The target is a lipocalin-like domain-containing protein from Flavobacterium. The site covered by the binder, a nanobody, lies mostly on beta strands, with some loop residues alongside, and mixes exposed aromatic rings with acidic and other polar side chains.

Target sequence: MKKLLTLLFLLPLTFVSCGEDEKDFVEQNYLVGNWEIIQKGTRSPQGVILYQDYLNNSNCKDNYIFNSDFTFESNDYTTEEPCVSDKIEGTYDRFSTIVTLDYTIQVGETTQEESKSLTIVSLTYTEAIIAYTDDLGEVVYLKLQKV

Starting nanobody: EVQLVESGGGLVQPGGSLRLSCAASGFTFSDYDIIHWVRRAPGKGEELVARLIPLYGSTYYADSVKGRFTISADISKNTAYLQMNSLRVEDTAVYYCARMQMYTEDADEQNLSHHWGQGTLVTVSS

Computed backbone of the complex, before any changes:
């Protein structure tokens, strides 16, 4: 059985070996970098994803930064003139098309640990589409561009 | 040669508990090895069940198992674990241990090296 070399967004849905141990592979982590959000989409009743331009501050765009040490940050900027970020920092892992995030948030007087998952829908050197389920149970798609 | 061998699967009644083990050979688990438990139910795709980043002590659990499953590792025994409590019929699957190295070989490009075990079957049934 030859080793599989799998591109980032092509994890085999079928095992090359049924119950064999030949699932070892290497892939590049193109996710590392600074990714600005340029469009946001939701699925229509007909199943088509409808994208709209993301409402960014003209001087600071909302982004995700993924570092090679498996830390991340995300910035949600105000629309007001001074760029003030509602920043989240934590750790991530990328396993196939699944990105898992671990971070803390302030809830009243305490901190709360949170975990979320994102799905990589597509990923190139410069562009990405990720998806996640929001607090209302709706799947949201984000188009990202690497800076 | 890097190998991961899962054990501890079997038949268990709903509400029961099992502990799965993932014994490593050909390398020694370190804080820089991200450990994953993945399951594949009959006729379904793969689900990431739990993940541990030992360097940061960071854990992730799928919503379907939160509060019932616990991932851990004992580096001195070169073994990772998945403690599964309050098992449900829906937990029936083949469970795989997978390891990914945090280190990059190239400053310009990060390579992710994945190693998988053969899987161990868990059946939850009355």

Nothing here is measured in a lab: the structures are predicted, and each effect is judged by how a model scores the interface. Residues are numbered sequentially along each chain, not by an antibody scheme. Each variant is built from and compared with the best design so far, called the reference, which at first is the starting nanobody.

## Variant 1: Ser58Arg

Ser58Arg, in CDR2, is predicted to bind far worse than the reference. The serine hydrogen-bonds to target Thr91 and rests against target Asp102. Arginine might seem a natural partner for that aspartate, but the model cannot place this nanobody with confidence. The long side chain may simply lack room.

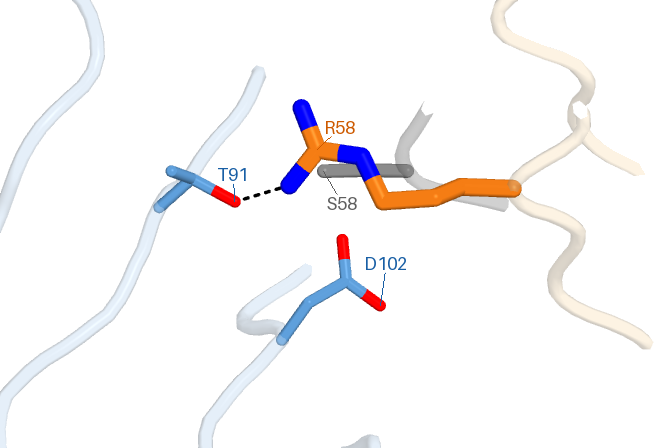
Ser58Arg near target Thr91 and Asp102, with the old side chain in gray, the new one in orange and target residues in blue. These views use one predicted model apiece and draw its polar contacts as dashes; the text follows the consensus of the predictions, so the two can differ.

## Variant 2: Gln110Ile

The CDR3 replacement Gln110Ile scores far below the reference. Glutamine hydrogen-bonds to target Asn29 and to the backbone of target Ser68. Isoleucine keeps a separate backbone-to-backbone bond with Asn29 and touches target Val32, but its side chain cannot form hydrogen bonds, and it no longer reaches target Ser68 or Phe70. The new hydrophobic contact appears to be poor compensation.

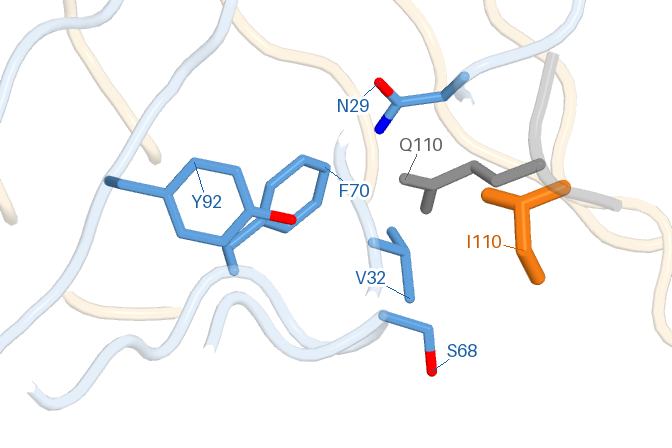
Gln110Ile with target Asn29, Val32, Ser68 and Phe70.

## Variant 3: His114Trp

His114Trp, also in CDR3, is expected to enhance affinity and becomes the reference. Like histidine, tryptophan pairs its backbone with target Phe25, hydrogen-bonds to target Glu27 and lies against both. Its larger ring also reaches target Phe95, which now meets the binder's framework Leu48 too. The gain plausibly comes from covering more of that phenylalanine while keeping the polar link.

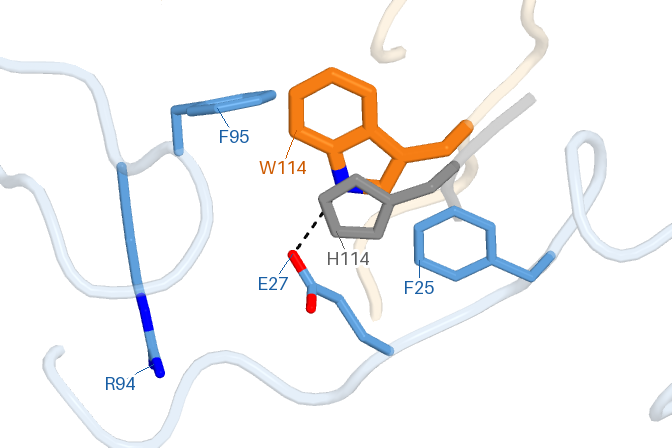
His114Trp among target Phe25, Glu27, Arg94 and Phe95.

## Variant 4: Ser113Thr

Ser113Thr scores about level with the reference and is not carried forward. This CDR3 serine only grazes target Phe25 and Val26, whereas threonine, with its extra methyl group, settles against Val26. Elsewhere, binder Tyr56 gains contact with target Phe70, and binder Gln110 loses its packing against target Asn29. These small changes seem to cancel or to matter little.

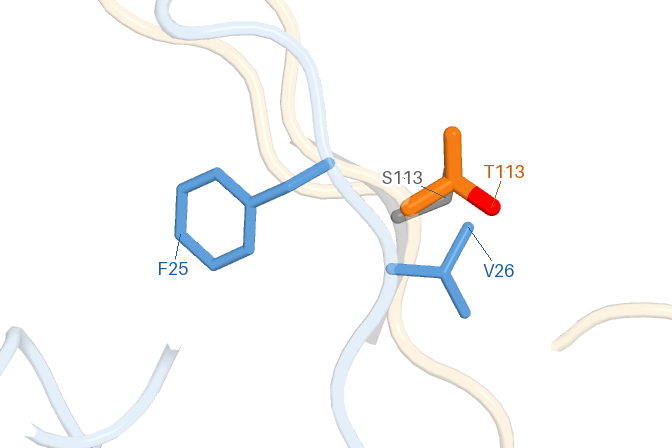
Ser113Thr beside target Phe25 and Val26.

## Variant 5: Tyr56Phe

Tyr56Phe, in CDR2, is expected to reduce affinity sharply. The tyrosine lies across target Thr71 and Thr91 and hydrogen-bonds to the backbone of target Asp69. Phenylalanine lacks only the hydroxyl, yet no reliable complex is predicted, which suggests that this group is an important anchor.

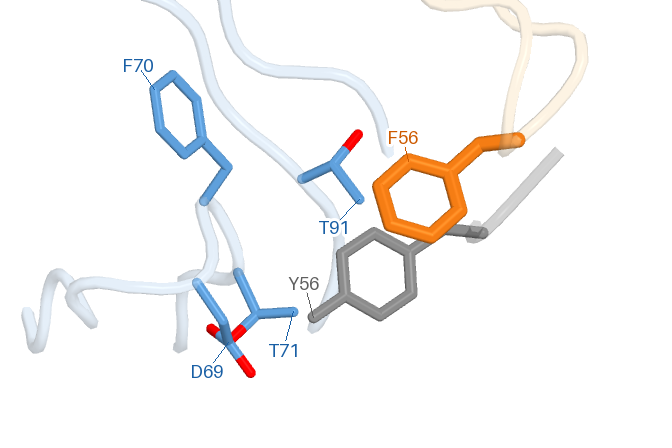
Tyr56Phe with target Asp69, Phe70, Thr71 and Thr91.

## Variant 6: Trp114Ile

By the score, Trp114Ile is far inferior to the reference. Isoleucine still touches target Phe95 but gives up all of tryptophan's contacts with target Phe25 and Glu27, including the backbone pairing. The nanobody shifts, and its Leu48 moves from target Phe95 to target Ile98. Hydrophobicity alone does not appear to satisfy this position.

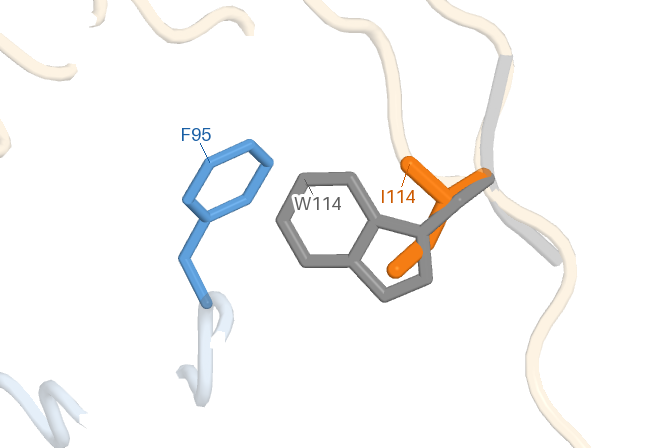
Trp114Ile next to target Phe95, with the old binder laid onto the new pose.

## Variant 7: Ser58His

Ser58His scores below the reference. Histidine preserves serine's hydrogen bond to target Thr91 and its contact with target Asp102, and adds packing against Thr91. Elsewhere, binder Trp116 loses a backbone hydrogen bond to target Asp24. The local contacts do not explain the drop, though fitting in a ring may disturb how the nanobody sits.

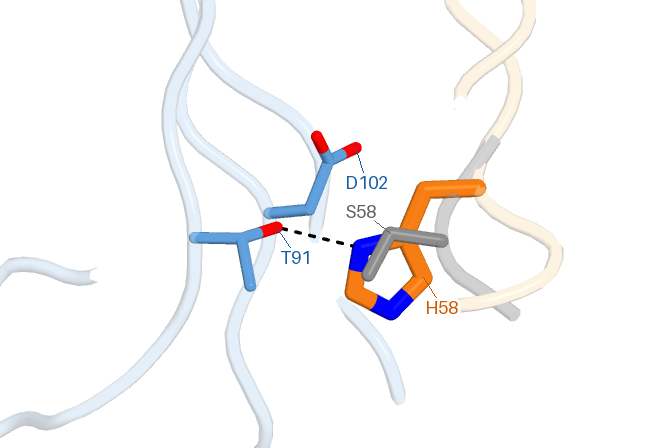
Ser58His beside target Thr91 and Asp102.

## Variant 8: Ser58Lys

With Ser58Lys, the nanobody is predicted to bind much worse. Lysine stays against target Asp102 and forms a salt bridge with target Glu113, but the hydrogen bond to target Thr91 disappears. More distant contacts also go, including binder Leu112 with target Phe70 and binder Trp116 with target Asp24. All three larger residues tried here trail serine, so small size probably matters more than complementary charge.

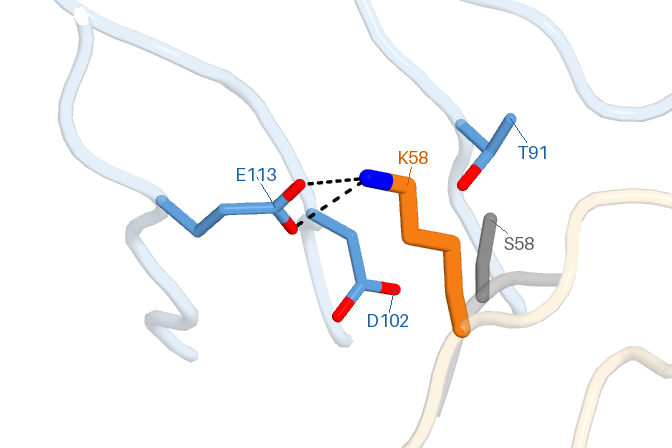
Ser58Lys with target Thr91, Asp102 and Glu113.

## Variant 9: Trp114Met

Trp114Met is expected to reduce affinity greatly. Methionine is hydrophobic and flexible, but it has neither the broad ring that spans target Phe25 and Phe95 nor a side-chain donor for target Glu27. That explanation rests on chemistry alone, since the predicted placement is too uncertain to reveal new contacts.

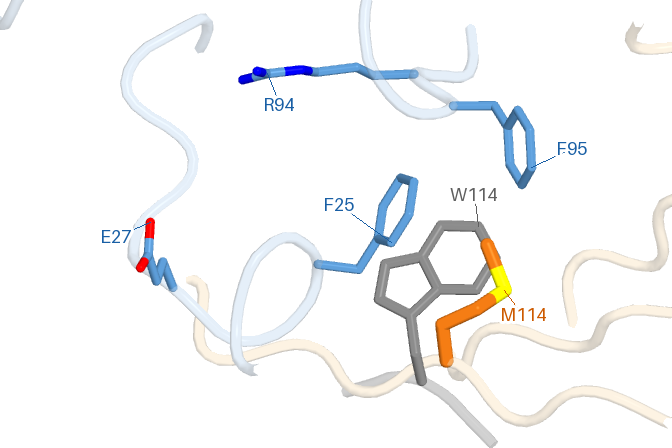
Trp114Met among target Phe25, Glu27, Arg94 and Phe95.

## Variant 10: Trp114Gly

Trp114Gly scores far below the reference. Glycine could in principle keep the backbone bond to target Phe25, but it removes the side chain that meets target Glu27 and Phe95, and it makes the loop more flexible. The model finds no convincing way to dock this variant.

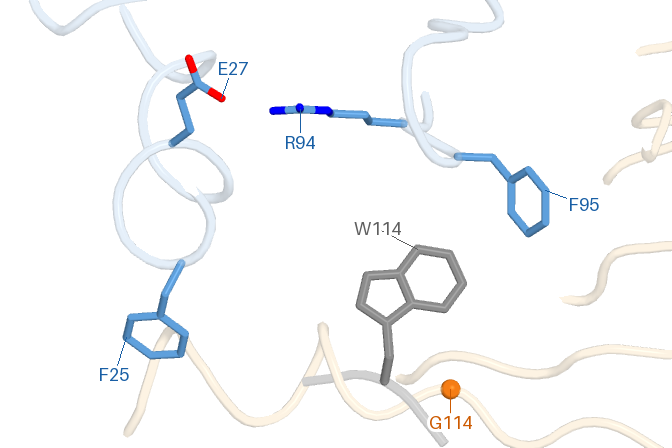
Trp114Gly with target Phe25, Glu27, Arg94 and Phe95.

## Variant 11: Met102Tyr

Met102Tyr, in CDR3, is predicted to bind better and joins Trp114 in a new reference. Methionine contacts only target Phe70. Tyrosine keeps that contact and extends to target Asp69, which binder Thr104 now touches as well. A rigid aromatic ring probably suits the exposed phenylalanine while covering more of the adjoining loop.

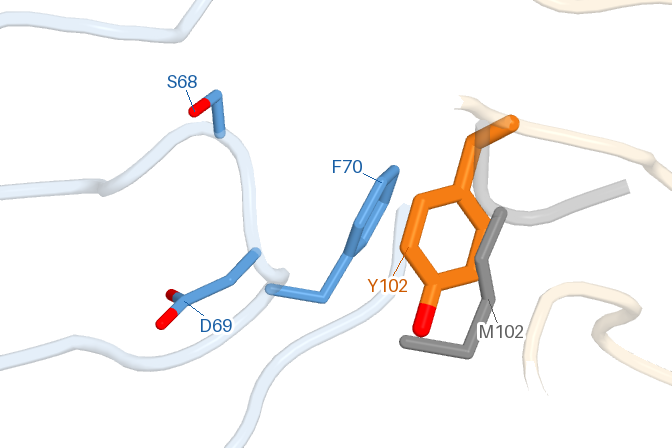
Met102Tyr beside target Ser68, Asp69 and Phe70.

## Variant 12: Trp114Ile with Tyr102

On the reference that now carries Tyr102, Trp114Ile is again far inferior by the score. This time isoleucine retains the backbone bond to target Phe25 and touches both Phe25 and target Phe95, but it still loses target Glu27. The nanobody shifts, and its Arg51 loses a salt bridge with target Asp93. Tryptophan may therefore help position the whole binder.

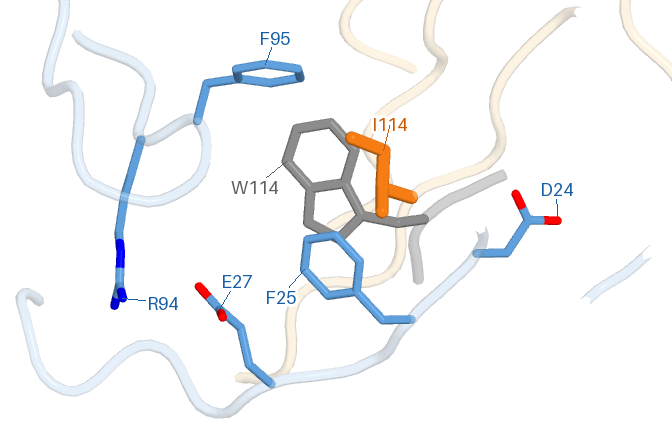
Trp114Ile among target Asp24, Phe25, Glu27, Arg94 and Phe95.

## Variant 13: Ile53Trp

The CDR2 replacement Ile53Trp is predicted to bind far worse. Isoleucine only brushes target Thr91, Tyr92 and Asp93, while tryptophan presses against target Phe70 and Thr91. However, binder Tyr56 loses both its hydrogen bond to the target Asp69 backbone and its contact with target Thr71. The bulky ring seems to dislodge the same anchor implicated by Tyr56Phe.

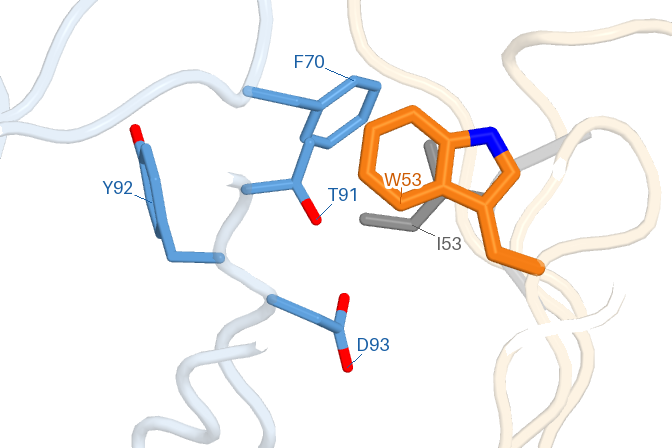
Ile53Trp with target Phe70, Thr91, Tyr92 and Asp93.

## Variant 14: Gln110His

Gln110His is expected to reduce affinity. Histidine keeps the backbone pairing with target Asn29 and touches target Val32, but loses glutamine's other hydrogen bonds, to Asn29 and the target Ser68 backbone. A new bond from binder Asn111 to target Gln28 does not make up the difference. Being polar is apparently not enough without glutamine's reach and geometry.

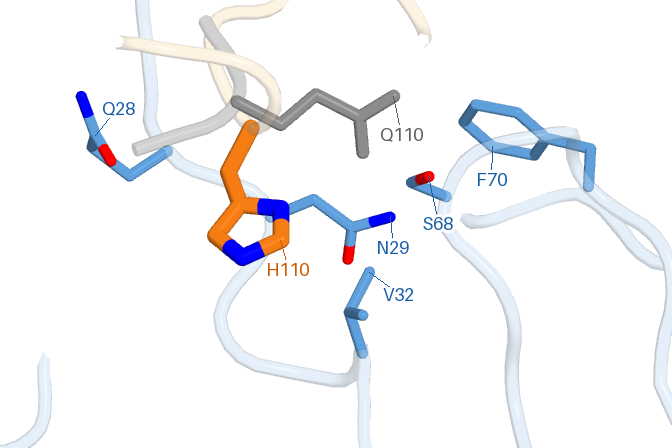
Gln110His near target Gln28, Asn29, Val32 and Ser68.

## Variant 15: Trp114Gly with Tyr102

Repeated in the presence of Tyr102, Trp114Gly scores far below the reference. Once more, the model gives no trustworthy arrangement of the two proteins. The added contacts at target Asp69 seem unable to offset losing the ring that links target Phe25, Glu27 and Phe95.

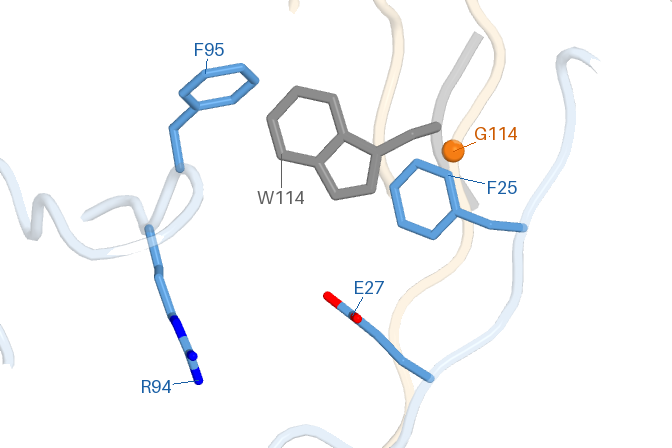
Trp114Gly among target Phe25, Glu27, Arg94 and Phe95.

## Variant 16: Leu112Ile

Leu112Ile, in CDR3, is far inferior by the score. Leucine fits against target Glu27, Asn29 and Phe70, whereas isoleucine keeps only the packing and backbone bond with Glu27. Nearby contacts rearrange too: binder Trp114 stops packing against Glu27, and binder Thr104 leaves target Asp69. Because the two side chains are isomers, the likely cause is shape, with isoleucine branching closer to the backbone.

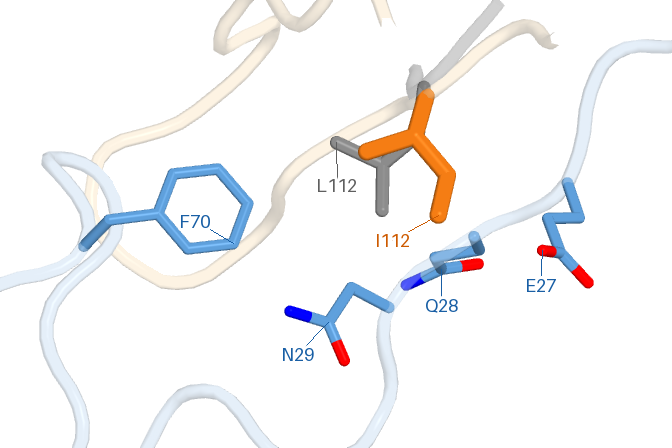
Leu112Ile with target Glu27, Gln28, Asn29 and Phe70.

## Variant 17: Gln110Tyr

Gln110Tyr is predicted to bind worse than the reference. Like histidine, tyrosine holds the backbone pairing with target Asn29 and touches target Val32, while binder Asn111 gains a bond to target Gln28. Glutamine's side-chain bonds to target Asn29 and Ser68 are missing, a loss shared by every replacement tried here and the most plausible reason they fall short.

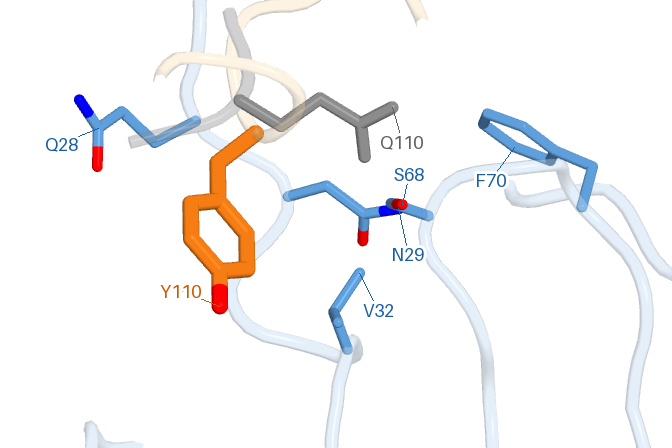
Gln110Tyr near target Gln28, Asn29, Val32 and Ser68.

## The resulting design

The best design overall is variant 11, which carries His114Trp and Met102Tyr. It scores far above the starting nanobody, and its interface is predicted with confidence.

Final nanobody: EVQLVESGGGLVQPGGSLRLSCAASGFTFSDYDIIHWVRRAPGKGEELVARLIPLYGSTYYADSVKGRFTISADISKNTAYLQMNSLRVEDTAVYYCARMQYYTEDADEQNLSWHWGQGTLVTVSS

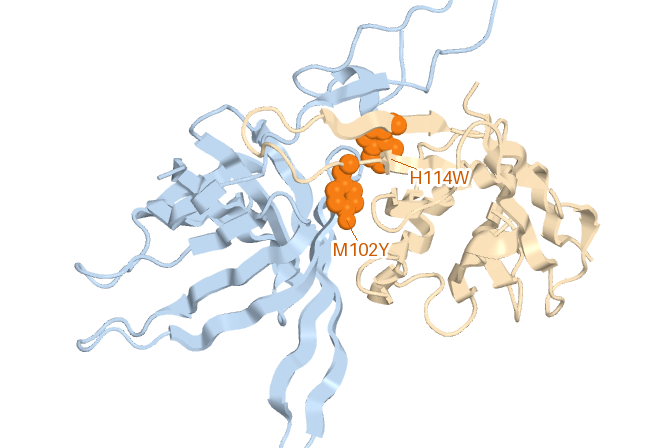
The whole final complex, with the target in pale blue, the binder in pale orange and the side chains from Met102Tyr and His114Trp as orange spheres.

## What this target wants from a binder

The predictions favor a CDR3 that runs along a target strand, with binder positions 110, 112 and 114 pairing backbone to backbone with target Asn29, Glu27 and Phe25. Each has its preferred side chain: glutamine at 110 for its hydrogen bonds, leucine at 112 to reach target Phe70, and tryptophan at 114 to bond with Glu27 while covering target Phe95. Tyrosine at binder position 102 extends the coverage from Phe70 to target Asp69.

In CDR2, they favor tyrosine at 56, with its hydroxyl able to reach the target backbone, and a small hydrogen-bonding serine at 58. Binder Arg51 forms salt bridges with target Asp93 and Asp102, and binder His36, Val38, Leu48 and Trp116 surround target Phe95, though no variant tests these positions directly.

The predictions argue against added bulk at binder positions 53 and 58, long positive side chains at 58, glycine or non-aromatic hydrophobic residues at 114, and branching near the backbone at 112. Both favored replacements add aromatic surface while keeping the contacts their position already makes, whereas trading an established hydrogen bond for a new contact repeatedly lowers predicted affinity.